The binder covered a mostly helical surface of a putative Fis-like DNA-binding protein from Gammaproteobacteria, where exposed nonpolar side chains lay among acidic and basic ones. All structures and binding outcomes described here were computed, and none had experimental support.

The target sequence was: MKHPVTTGQESSAETQTLRDSVELAMNNYFEHLDGQDVNEVYQMVMSEVEAPLLEVVMRYTRDNQTKASQVLGLNRGTLRKKLKQYGLL

The starting design, an antibody Fv, was: VH: EVQLVESGGGLIQPGGSLRLSCAASGLDILIQQMHWVRQAPGKGLEWVSVLHPLLTTGYADSVKGRFTISRNNSKNTLYLQMNSLRAEDTAIYYCARGGTFGLNSWGQGTLVTVSS VL: DIQMTQSPSSVSASVGDRVTITCRASQGISSYLAWYQQKPGKAPQLLIYAADFLASGVPPRFSGSGSGTDFTLTITSLQPEDFASYYCQQLYDSTSSTFGGGTKVEIK

This is the structural model for those sequences.
């Protein structure tokens, strides 16, 4: 299945790992700052991983928050907070 | 409650420039995928641009090279810098928040009129 | 760019009718498709996400179906508040999105 990854690099072959994708995106981010302030990088990166994780798991569980919390290993309160944070609730 | 409020629209001559703002509340734009969408009078929706949290951007071909999406995280505000404006850029411009599955929060829009 | 061909461009219908709107993508987009409702003078509102999930607060008379290239929005019993314009949007490409041309649902 081919879904473009667009965090500043072209999606390549299916052999690219999540680890590789994050490394590539971060190298590209730092190379293209061009004098912009660098702050809150942790939040930005974690949200770019966390948002699609939540989207896919919620779809997989047909929006069943109890099942989704079990799949993710999060308690329901934590899951609901994260879903709200990303506009998925 | 999430709110997105666009501003900065107005009447401008062809070739002019304009900057739109989208003030957000009830969400933190730092972690959001943010979009601009426009609608010419009596016409359908046209996607314009996206900004991802790591500052990756996308633009519709019709605006590429003329429009720039950006944000100011401390003001929780999204921007659209529009240069070299043309009559066909006349539209209501909406900002929206969403992700891979849809745009789930929309502003009410701001009107941009490009006319001689 | 992924082109979205939406049909019909308009439909006249009566309260209680079943209405079907289709979108066809120029390439496979899996289930990365949303449907929006827009009433005159208002911003669009998300109706269906991920091809077949109802957005919060959307009545069950609305349903979405499809995957790949062919997608359908169905209203099973049209109500007075459903007279509006409807748009599909592909979200498969995260740096280049497109809307369908729209479908205006009008009272017969």
């Amino acid at each position: 299945m081919k879904h473009p990854v667009t965090t500043g690099q072209e999606s390549s072959a299916e052999t690219q790992t999540l680890r590789d994708s994050v490394e590539l995106a971060m190298n590209n981010y730092f190379e293209h700052l061009d004098g912009q302030d660098v702050n809150e990088v942790y939040q930005m990166v974690m949200s770019e991983v966390e948002a699609p994780l939540l989207e896919v798991v919620m779809r997989y569980t047909r929006d069943n928050q109890t099942k989704a919390s079990q799949v993710l290993g999060l308690n329901r309160g934590t899951l609901r907070k994260k879903l709200k944070q990303y506009g998925l609730l | 409650e999430v709110q997105l409020v666009e501003s900065g629209g107005g009447l401008i001559q062809p070739g002019g420039s304009l900057r739109l703002s989208c003030a957000a509340s009830g969400l933190d734009i730092l972690i959001q995928q943010m979009h601009w969408v426009r609608q010419a009078p009596g016409k359908g929706l046209e996607w314009v641009s996206v900004l991802h949290p790591l500052l990756t951007t996308g633009y519709a071909d019709s605006v590429k090279g003329r429009f720039t999406i950006s944000r100011n995280n401390s003001k929780n505000t999204l921007y659209l810098q529009m240069n070299s404006l043309r009559a066909e850029d006349t539209a209501i411009y909406y900002c929206a928040r969403g992700g891979t599955f849809g745009l789930n929060s929309w502003g009410q829009g701001t009107l941009v009129t490009v006319s001689s | 760019d992924i082109q979205m061909t939406q049909s019909p461009s308009s439909v006249s219908a009566s309260v209680g009718d079943r209405v079907t709107i289709t979108c066809r993508a120029s390439q496979g987009i899996s289930s990365y498709l949303a449907w929006y409702q827009q009433k005159p003078g208002k911003a669009p509102q998300l109706l269906i996400y991920a091809a077949d999930f109802l957005a919060s607060g959307v009545p069950p008379r609305f349903s979405g179906s499809g995957s790949g290239t062919d997608f359908t929005l169905t209203i099973t019993s049209l109500q007075p508040e459903d007279f509006a314009s409807y748009y599909c949007q592909q979200l498969y490409d995260s740096t280049s999105s497109t809307f369908g041309g729209g479908t205006k649902v009008e009272i017969k």

Residues were numbered sequentially along each chain, without an antibody numbering scheme. At the outset, heavy CDR-H1 and CDR-H2 lay against the region around target Tyr29, Met44 and Glu48. CDR-H3 met target Glu55 and Arg59, and the light chain reached target Arg62, Asp63 and the N-terminal tail. Each step was compared with the template, meaning the best design up to that point.

Step 1 mutated heavy Gln32 to Asn, heavy Leu55 to Glu and light Tyr92 to Phe. Predicted engagement of the target intensified greatly, and the variant became the template. The shorter heavy Asn32 preserved the hydrogen bond to the backbone of target Gln85. Heavy Glu55 lay against target Met44 as well as Tyr29, while heavy Leu54 gained a backbone hydrogen bond to target Glu48 and lost Val45. Light Phe92 gave up the tyrosine's contacts with target Lys2 and His3. The benefit may have arisen in CDR-H2, but no mutation could be credited individually.

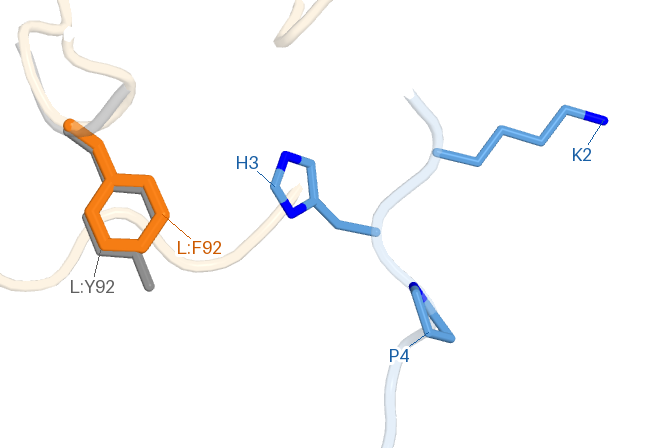
Light Tyr92 to Phe is shown near target Lys2, His3 and Pro4, with the old side chain gray, the new one orange and target residues blue. The close-ups each come from a single predicted structure, whose polar contacts are dashed; a bond that most other predictions lack is treated as absent in the text.

Step 2 changed heavy Leu30 to Arg, heavy His52 to Gly and heavy Glu55 to Leu. Set against the template, this variant was a weaker predicted binder. Heavy Arg30 formed a salt bridge with target Glu40 in place of leucine's packing against Glu40, Gln43 and Met44. Heavy Gly52 lost a marginal contact with target Glu48, heavy Leu55 lost target Met44, and the backbone hydrogen bond of heavy Leu54 disappeared. The new charge pair apparently did not offset these losses.

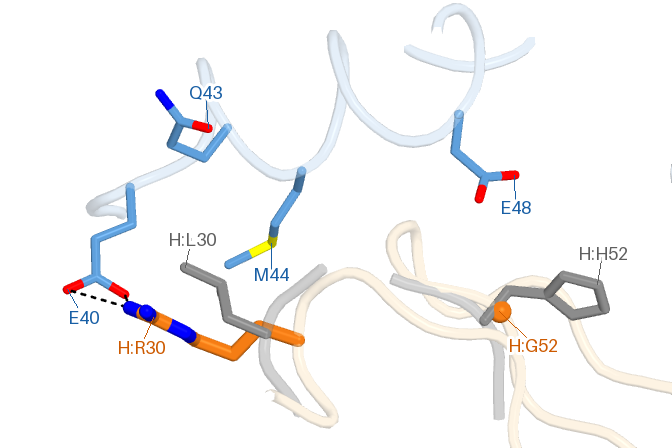
Heavy Leu30 to Arg and His52 to Gly are shown with target Glu40, Gln43, Met44 and Glu48.

Step 3 introduced heavy Thr100 to Ile and light Ser31 to Ala. One would expect this variant to bind more tightly than the template, which it replaced. In CDR-H3, the threonine had hydrogen-bonded to target Glu55. The isoleucine bonded to that residue through its backbone and packed against target His3, Pro52 and Glu55, suggesting that the site suited a larger nonpolar group. Light residue 31 only grazed target Arg59 in either form, although the two mutations were never separated.

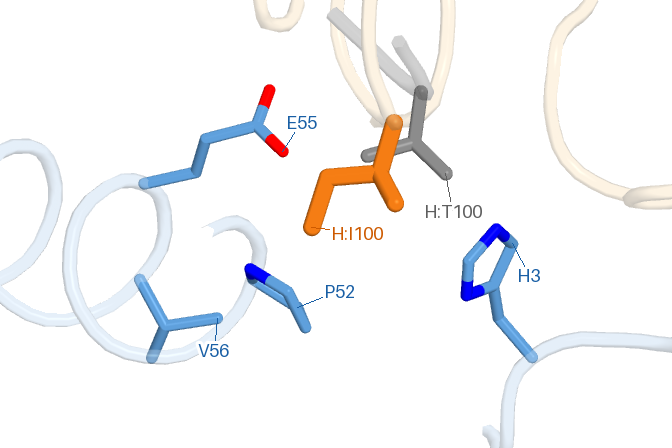
Heavy Thr100 to Ile is shown with target His3, Pro52, Glu55 and Val56.

Step 4 mutated heavy Phe101 to Leu and light Phe92 back to Tyr. Modelled engagement waned sharply. Heavy Leu101 retained target Glu55 but lost Arg59, and heavy Ile100 lost its backbone hydrogen bond. Light Phe92 had contacted target Lys2 and His3 in the current template, whereas the tyrosine made no lasting contact. Both mutated sites therefore lost interactions.

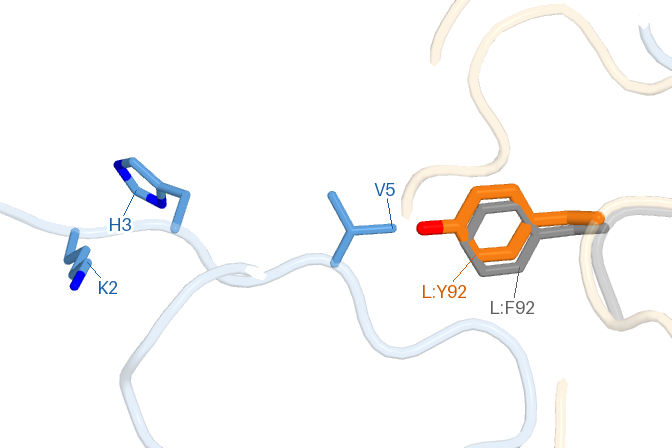
Light Phe92 to Tyr is shown with target Lys2, His3 and Val5.

Step 5 combined heavy Leu30 to Ser, heavy His52 to Arg and light Phe92 to Gln. The variant was computed to be a weaker binder than the template. Heavy Arg52 formed a salt bridge with target Glu48, but heavy Leu54 lost that same glutamate along with Ala25, so the arginine may have competed with it. The small heavy Ser30 only brushed target Met44, and light Gln92 did not hold the target's tail.

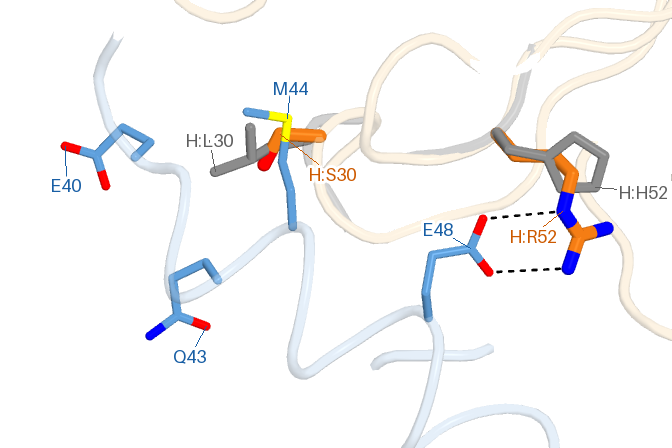
Heavy Leu30 to Ser and His52 to Arg are shown with target Glu40, Gln43, Met44 and Glu48.

Step 6 changed heavy Gly102 to Arg alone. Tighter binding would be expected of this variant, and it became the template. The glycine had made no stable contact, and the arginine reached only the fringes of target Glu55, Gly87 and Leu88. A positive charge near the glutamate may have helped, but such light contacts did not fully explain the gain.

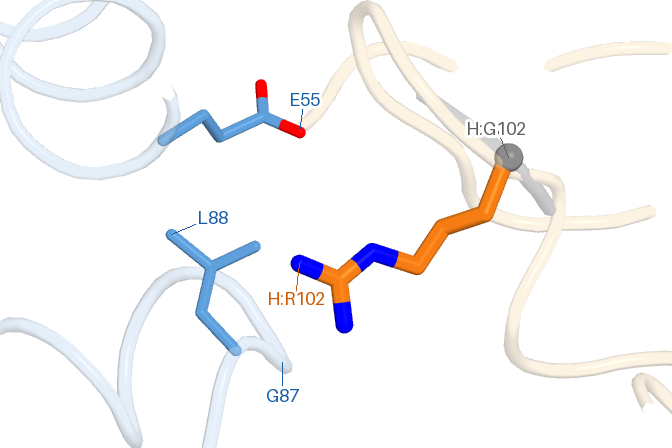
Heavy Gly102 to Arg is shown with target Glu55, Gly87 and Leu88.

Step 7 mutated heavy Glu55 to Val, heavy Gly99 to Tyr and light Phe53 to Asn. Predicted engagement fell steeply. Heavy Tyr99 added packing against target Ala51, Pro52 and Glu55. However, heavy Pro53, Leu54 and Val55 were all out of contact with target Met44, and heavy Asn32 lost its hydrogen bond. In CDR-L2, light Asn53 merely skimmed target Arg59 and Arg62, where the phenylalanine had packed against both and against Asp63.

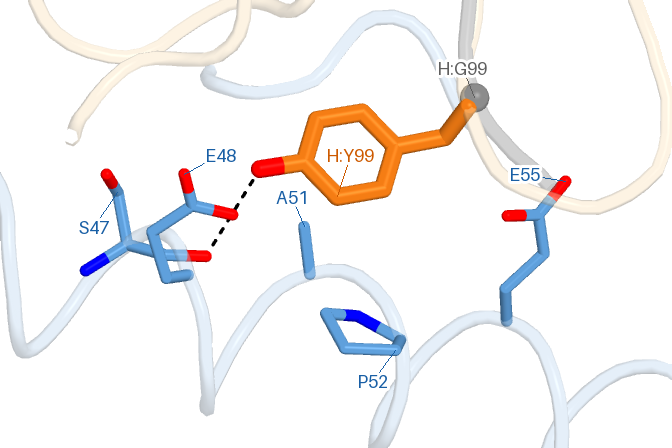
Heavy Gly99 to Tyr is shown with target Ser47, Glu48, Ala51, Pro52 and Glu55.

Step 8 replaced heavy Leu54 with Arg. Relative to the template, the variant was a weaker predicted binder. From CDR-H2, the leucine had packed against target Ala25, Met26, Tyr29, Met44, Val45 and Glu48. The arginine lost Met26, Val45 and the backbone hydrogen bond to Glu48, and neighbouring heavy Glu55 lost its packing. This largely hydrophobic pocket probably accommodated a charged side chain poorly, even with a glutamate at its rim.

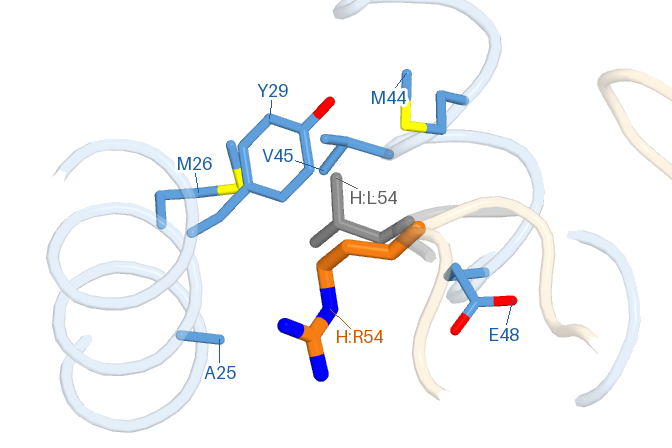
Heavy Leu54 to Arg is shown with target Ala25, Met26, Tyr29, Met44, Val45 and Glu48.

Step 9 changed heavy Leu54 to Pro. One would expect this variant to bind far more weakly than the template. The proline reached only target Tyr29 and Met44, and it had no amide hydrogen to donate to Glu48. Both flanking heavy residues also lost target Met44. Nonpolar character was evidently insufficient without the reach and backbone geometry of leucine.

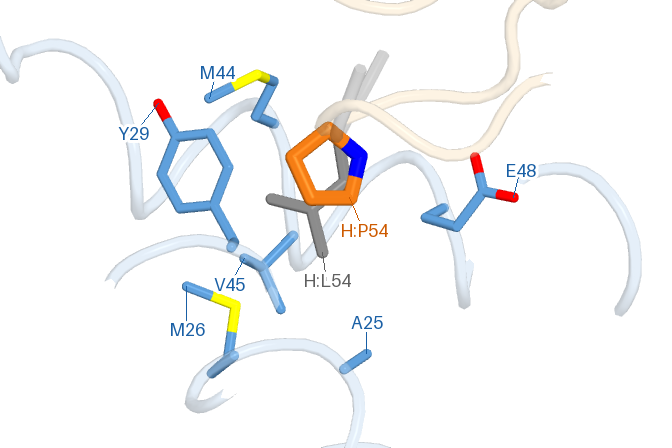
Heavy Leu54 to Pro is shown with target Ala25, Met26, Tyr29, Met44, Val45 and Glu48.

Step 10 paired heavy Arg97 to Ser with light Phe53 to Trp. Computed engagement waned markedly. Heavy Ser97 lost the arginine's packing against target Tyr86. Light Trp53 packed only against target Arg62, giving up Arg59 and Asp63, and the salt bridge from light Asp52 to target Arg62 broke. The larger ring may have fitted poorly among these side chains.

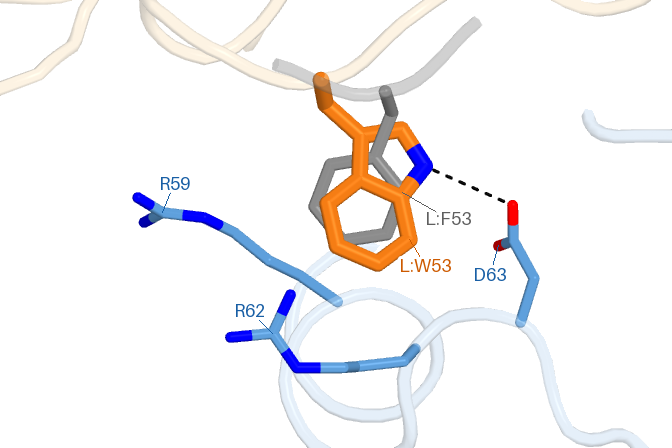
Light Phe53 to Trp is shown with target Arg59, Arg62 and Asp63.

Step 11 mutated heavy Ile31 to Tyr and heavy Arg97 to Met. The variant was modelled as a much weaker binder than the template. Heavy Tyr31 added target Gln43 and Gln85 to the isoleucine's contacts with Ser47 and Tyr86. Around it, heavy Leu30 lost target Gln43 and heavy Asn32 lost its hydrogen bond, consistent with crowding in CDR-H1. Heavy Met97, like the serine before it, did not maintain contact with target Tyr86.

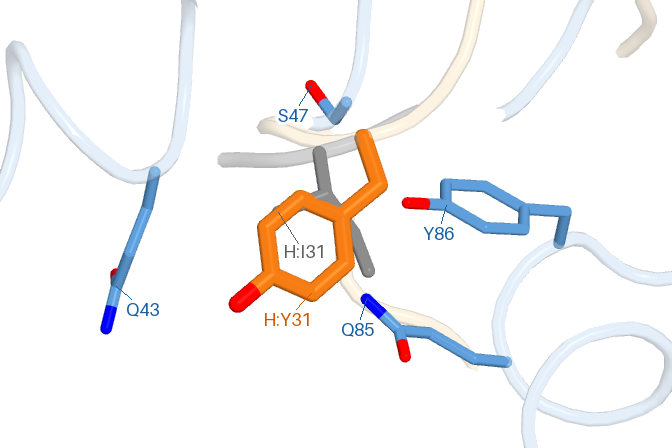
Heavy Ile31 to Tyr is shown with target Gln43, Ser47, Gln85 and Tyr86.

Step 12 introduced heavy Leu54 to Phe and heavy Gly99 to Arg. Far weaker binding would be expected than for the template. Heavy Phe54 kept most of the pocket but lost target Ala25 and the backbone hydrogen bond to Glu48. Heavy Arg99 packed against target Glu55, Tyr86 and Leu88 and bonded to the Tyr86 backbone, but heavy Ile31 and Asn32 lost their hold on Tyr86 and Gln85, respectively. Heavy Asp28 also approached the like-charged target Glu40.

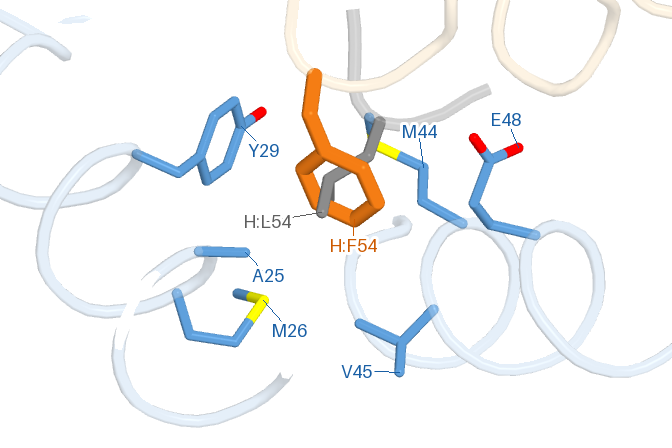
Heavy Leu54 to Phe is shown with target Ala25, Met26, Tyr29, Met44, Val45 and Glu48.

Step 13 combined heavy Ile31 to Val, light Asp52 to Arg and light Phe53 to Gln. Predicted engagement dropped sharply. Heavy Val31 retained target Ser47 and Tyr86 and added Gln43 and Gln85, so the loss more plausibly arose in the light chain. There, the charge reversal at residue 52 removed the salt bridge with target Arg62, and light Gln53 made only glancing contacts where the phenylalanine had packed.

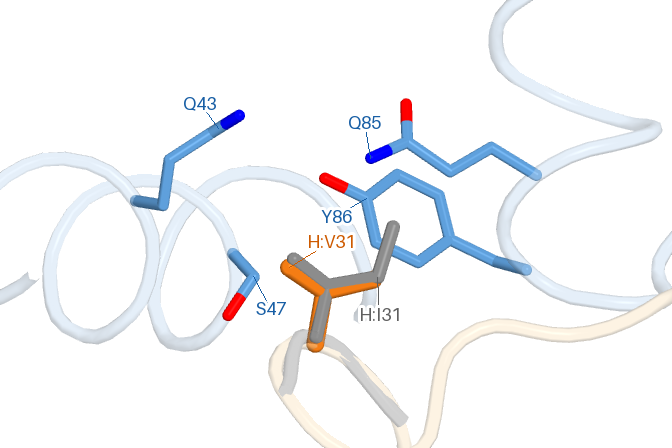
Heavy Ile31 to Val is shown with target Gln43, Ser47, Gln85 and Tyr86.

Step 14 changed heavy Leu30 to His, heavy Ile31 to Gln and heavy Pro53 to Tyr. Against the template, this was a far weaker predicted binder. Heavy His30 lost target Gln43, and heavy Gln31 traded target Ser47 and Tyr86 for Gln43 and a hydrogen bond to Gln85. Heavy Tyr53 moved off target Met44 toward Ser47 and Ala51, with a backbone hydrogen bond to Glu48. Heavy Leu54 lost target Ala25 and Tyr29, suggesting that the loop had shifted in the pocket.

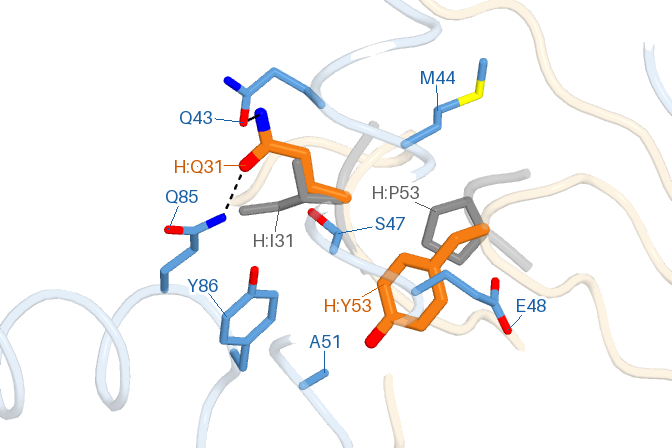
Heavy Pro53 to Tyr and Ile31 to Gln are shown with target Gln43, Met44, Ser47, Glu48, Ala51, Gln85 and Tyr86.

Step 15 mutated light Phe53 to Val alone. One would expect the variant to bind more weakly than the template. The valine scarcely reached target Arg59, Arg62 and Asp63, and new contacts from heavy Arg97, light Tyr32 and light Ala50 did not compensate. A flat phenyl ring probably suited the long arginine side chains better than a short, branched group did.

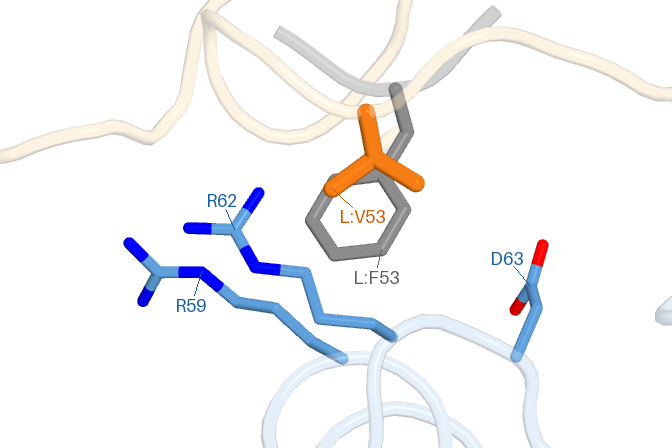
Light Phe53 to Val is shown with target Arg59, Arg62 and Asp63.

Step 16 replaced heavy Phe101 with His. Modelled engagement waned greatly. The histidine packed against target Arg59 and hydrogen-bonded to it, but lost Glu55, and CDR-H2 lost some packing as well. Leucine at this position had kept only the glutamate, so the phenylalanine's value seemed to lie in spanning both residues.

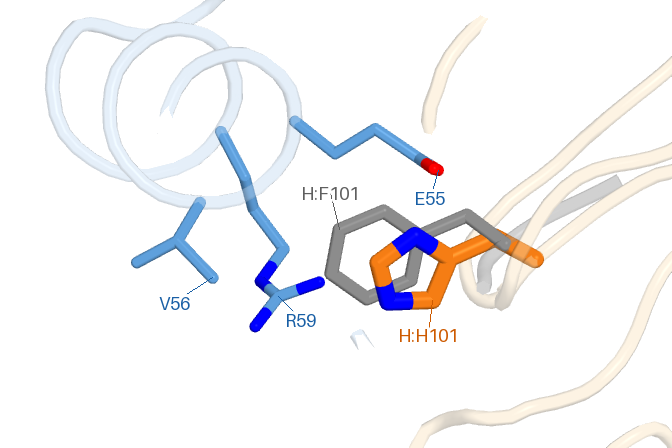
Heavy Phe101 to His is shown with target Glu55, Val56 and Arg59.

Step 17 mutated heavy Ile31 to Tyr, heavy Glu55 to Met and heavy Arg102 to Met. The variant was computed to be a much weaker binder than the template. Heavy Tyr31 left target Tyr86 and hydrogen-bonded to Glu40, and heavy Leu30 and Asn32 again lost contacts beside it. Heavy Met55 kept target Tyr29 but not Met44, as leucine and valine had done. Heavy Met102 remained peripheral and carried no charge to complement target Glu55.

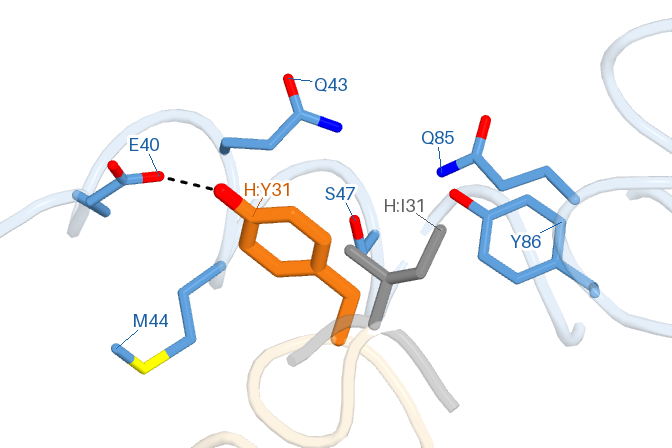
Heavy Ile31 to Tyr is shown with target Glu40, Gln43, Met44, Ser47, Gln85 and Tyr86.

Step 18 combined heavy Leu30 to Ala, heavy Pro53 to Ala and heavy Gly99 to Tyr. This variant would be expected to bind far more weakly than the template. Heavy Ala30 made only faint contact with target Glu40 and Met44, whereas heavy Ala53 kept the proline's packing and added a backbone hydrogen bond to target Glu48. Heavy Tyr99 lay against target Ala51 and Tyr86. As in every variant with a large residue at heavy position 99, heavy Asn32 lost its hydrogen bond, suggesting that bulk there displaced CDR-H1.

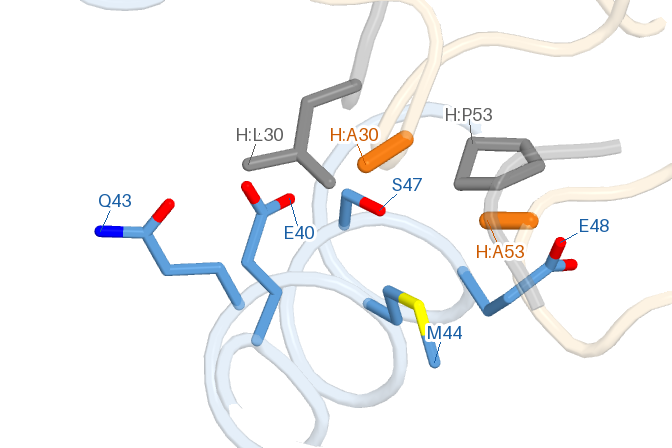
Heavy Pro53 to Ala and Leu30 to Ala are shown with target Glu40, Gln43, Met44, Ser47 and Glu48.

The best design overall came from step 6. It carried heavy Asn32, Glu55, Ile100 and Arg102 with light Ala31 and Phe92. Its interface was modelled with confidence, and its predicted binding was far stronger than that of the starting design.

Its sequence was: VH: EVQLVESGGGLIQPGGSLRLSCAASGLDILINQMHWVRQAPGKGLEWVSVLHPLETTGYADSVKGRFTISRNNSKNTLYLQMNSLRAEDTAIYYCARGGIFRLNSWGQGTLVTVSS VL: DIQMTQSPSSVSASVGDRVTITCRASQGISAYLAWYQQKPGKAPQLLIYAADFLASGVPPRFSGSGSGTDFTLTITSLQPEDFASYYCQQLFDSTSSTFGGGTKVEIK

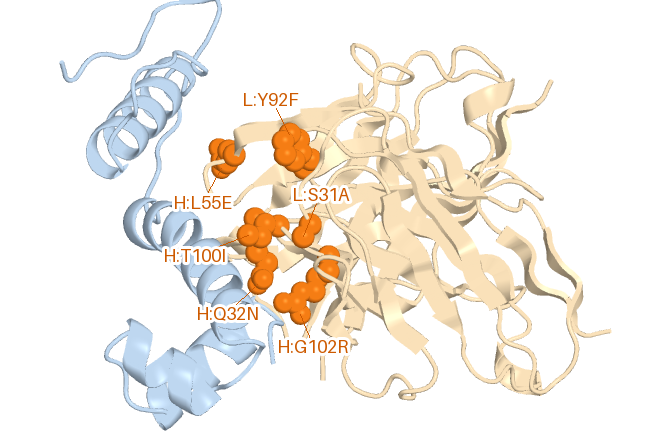
The final complex is shown with the target pale blue, the binder pale orange and the side chains that differ from the start as orange spheres.

The predictions favoured a binder that packed closely against three parts of this target. The pocket around target Met26, Tyr29, Met44 and Val45 preferred leucine at heavy 54, with a backbone hydrogen bond to target Glu48. The strip from target Pro52 to Arg59 was served by nonpolar heavy Ile100 and aromatic heavy Phe101, with a positive charge nearby at heavy 102. The patch at target Arg59, Arg62 and Asp63 preferred phenylalanine at light 53, supported by acidic light Asp52 and a hydrogen bond from light Tyr49.

On the less direct evidence of combined mutations, the predictions also favoured aliphatic residues at heavy 30 and 31, proline and glutamate at heavy 53 and 55, and arginine at heavy 97 against target Tyr86. Heavy Asn32 and Asn104 supplied hydrogen bonds to the backbone of target Gln85 and Gly87. The changes to avoid were charge or proline at heavy 54, smaller replacements for heavy Phe101 or light Phe53, and probably bulk at heavy 31 or 99. New salt bridges and hydrogen bonds did not improve predicted binding when they came at the expense of established packing.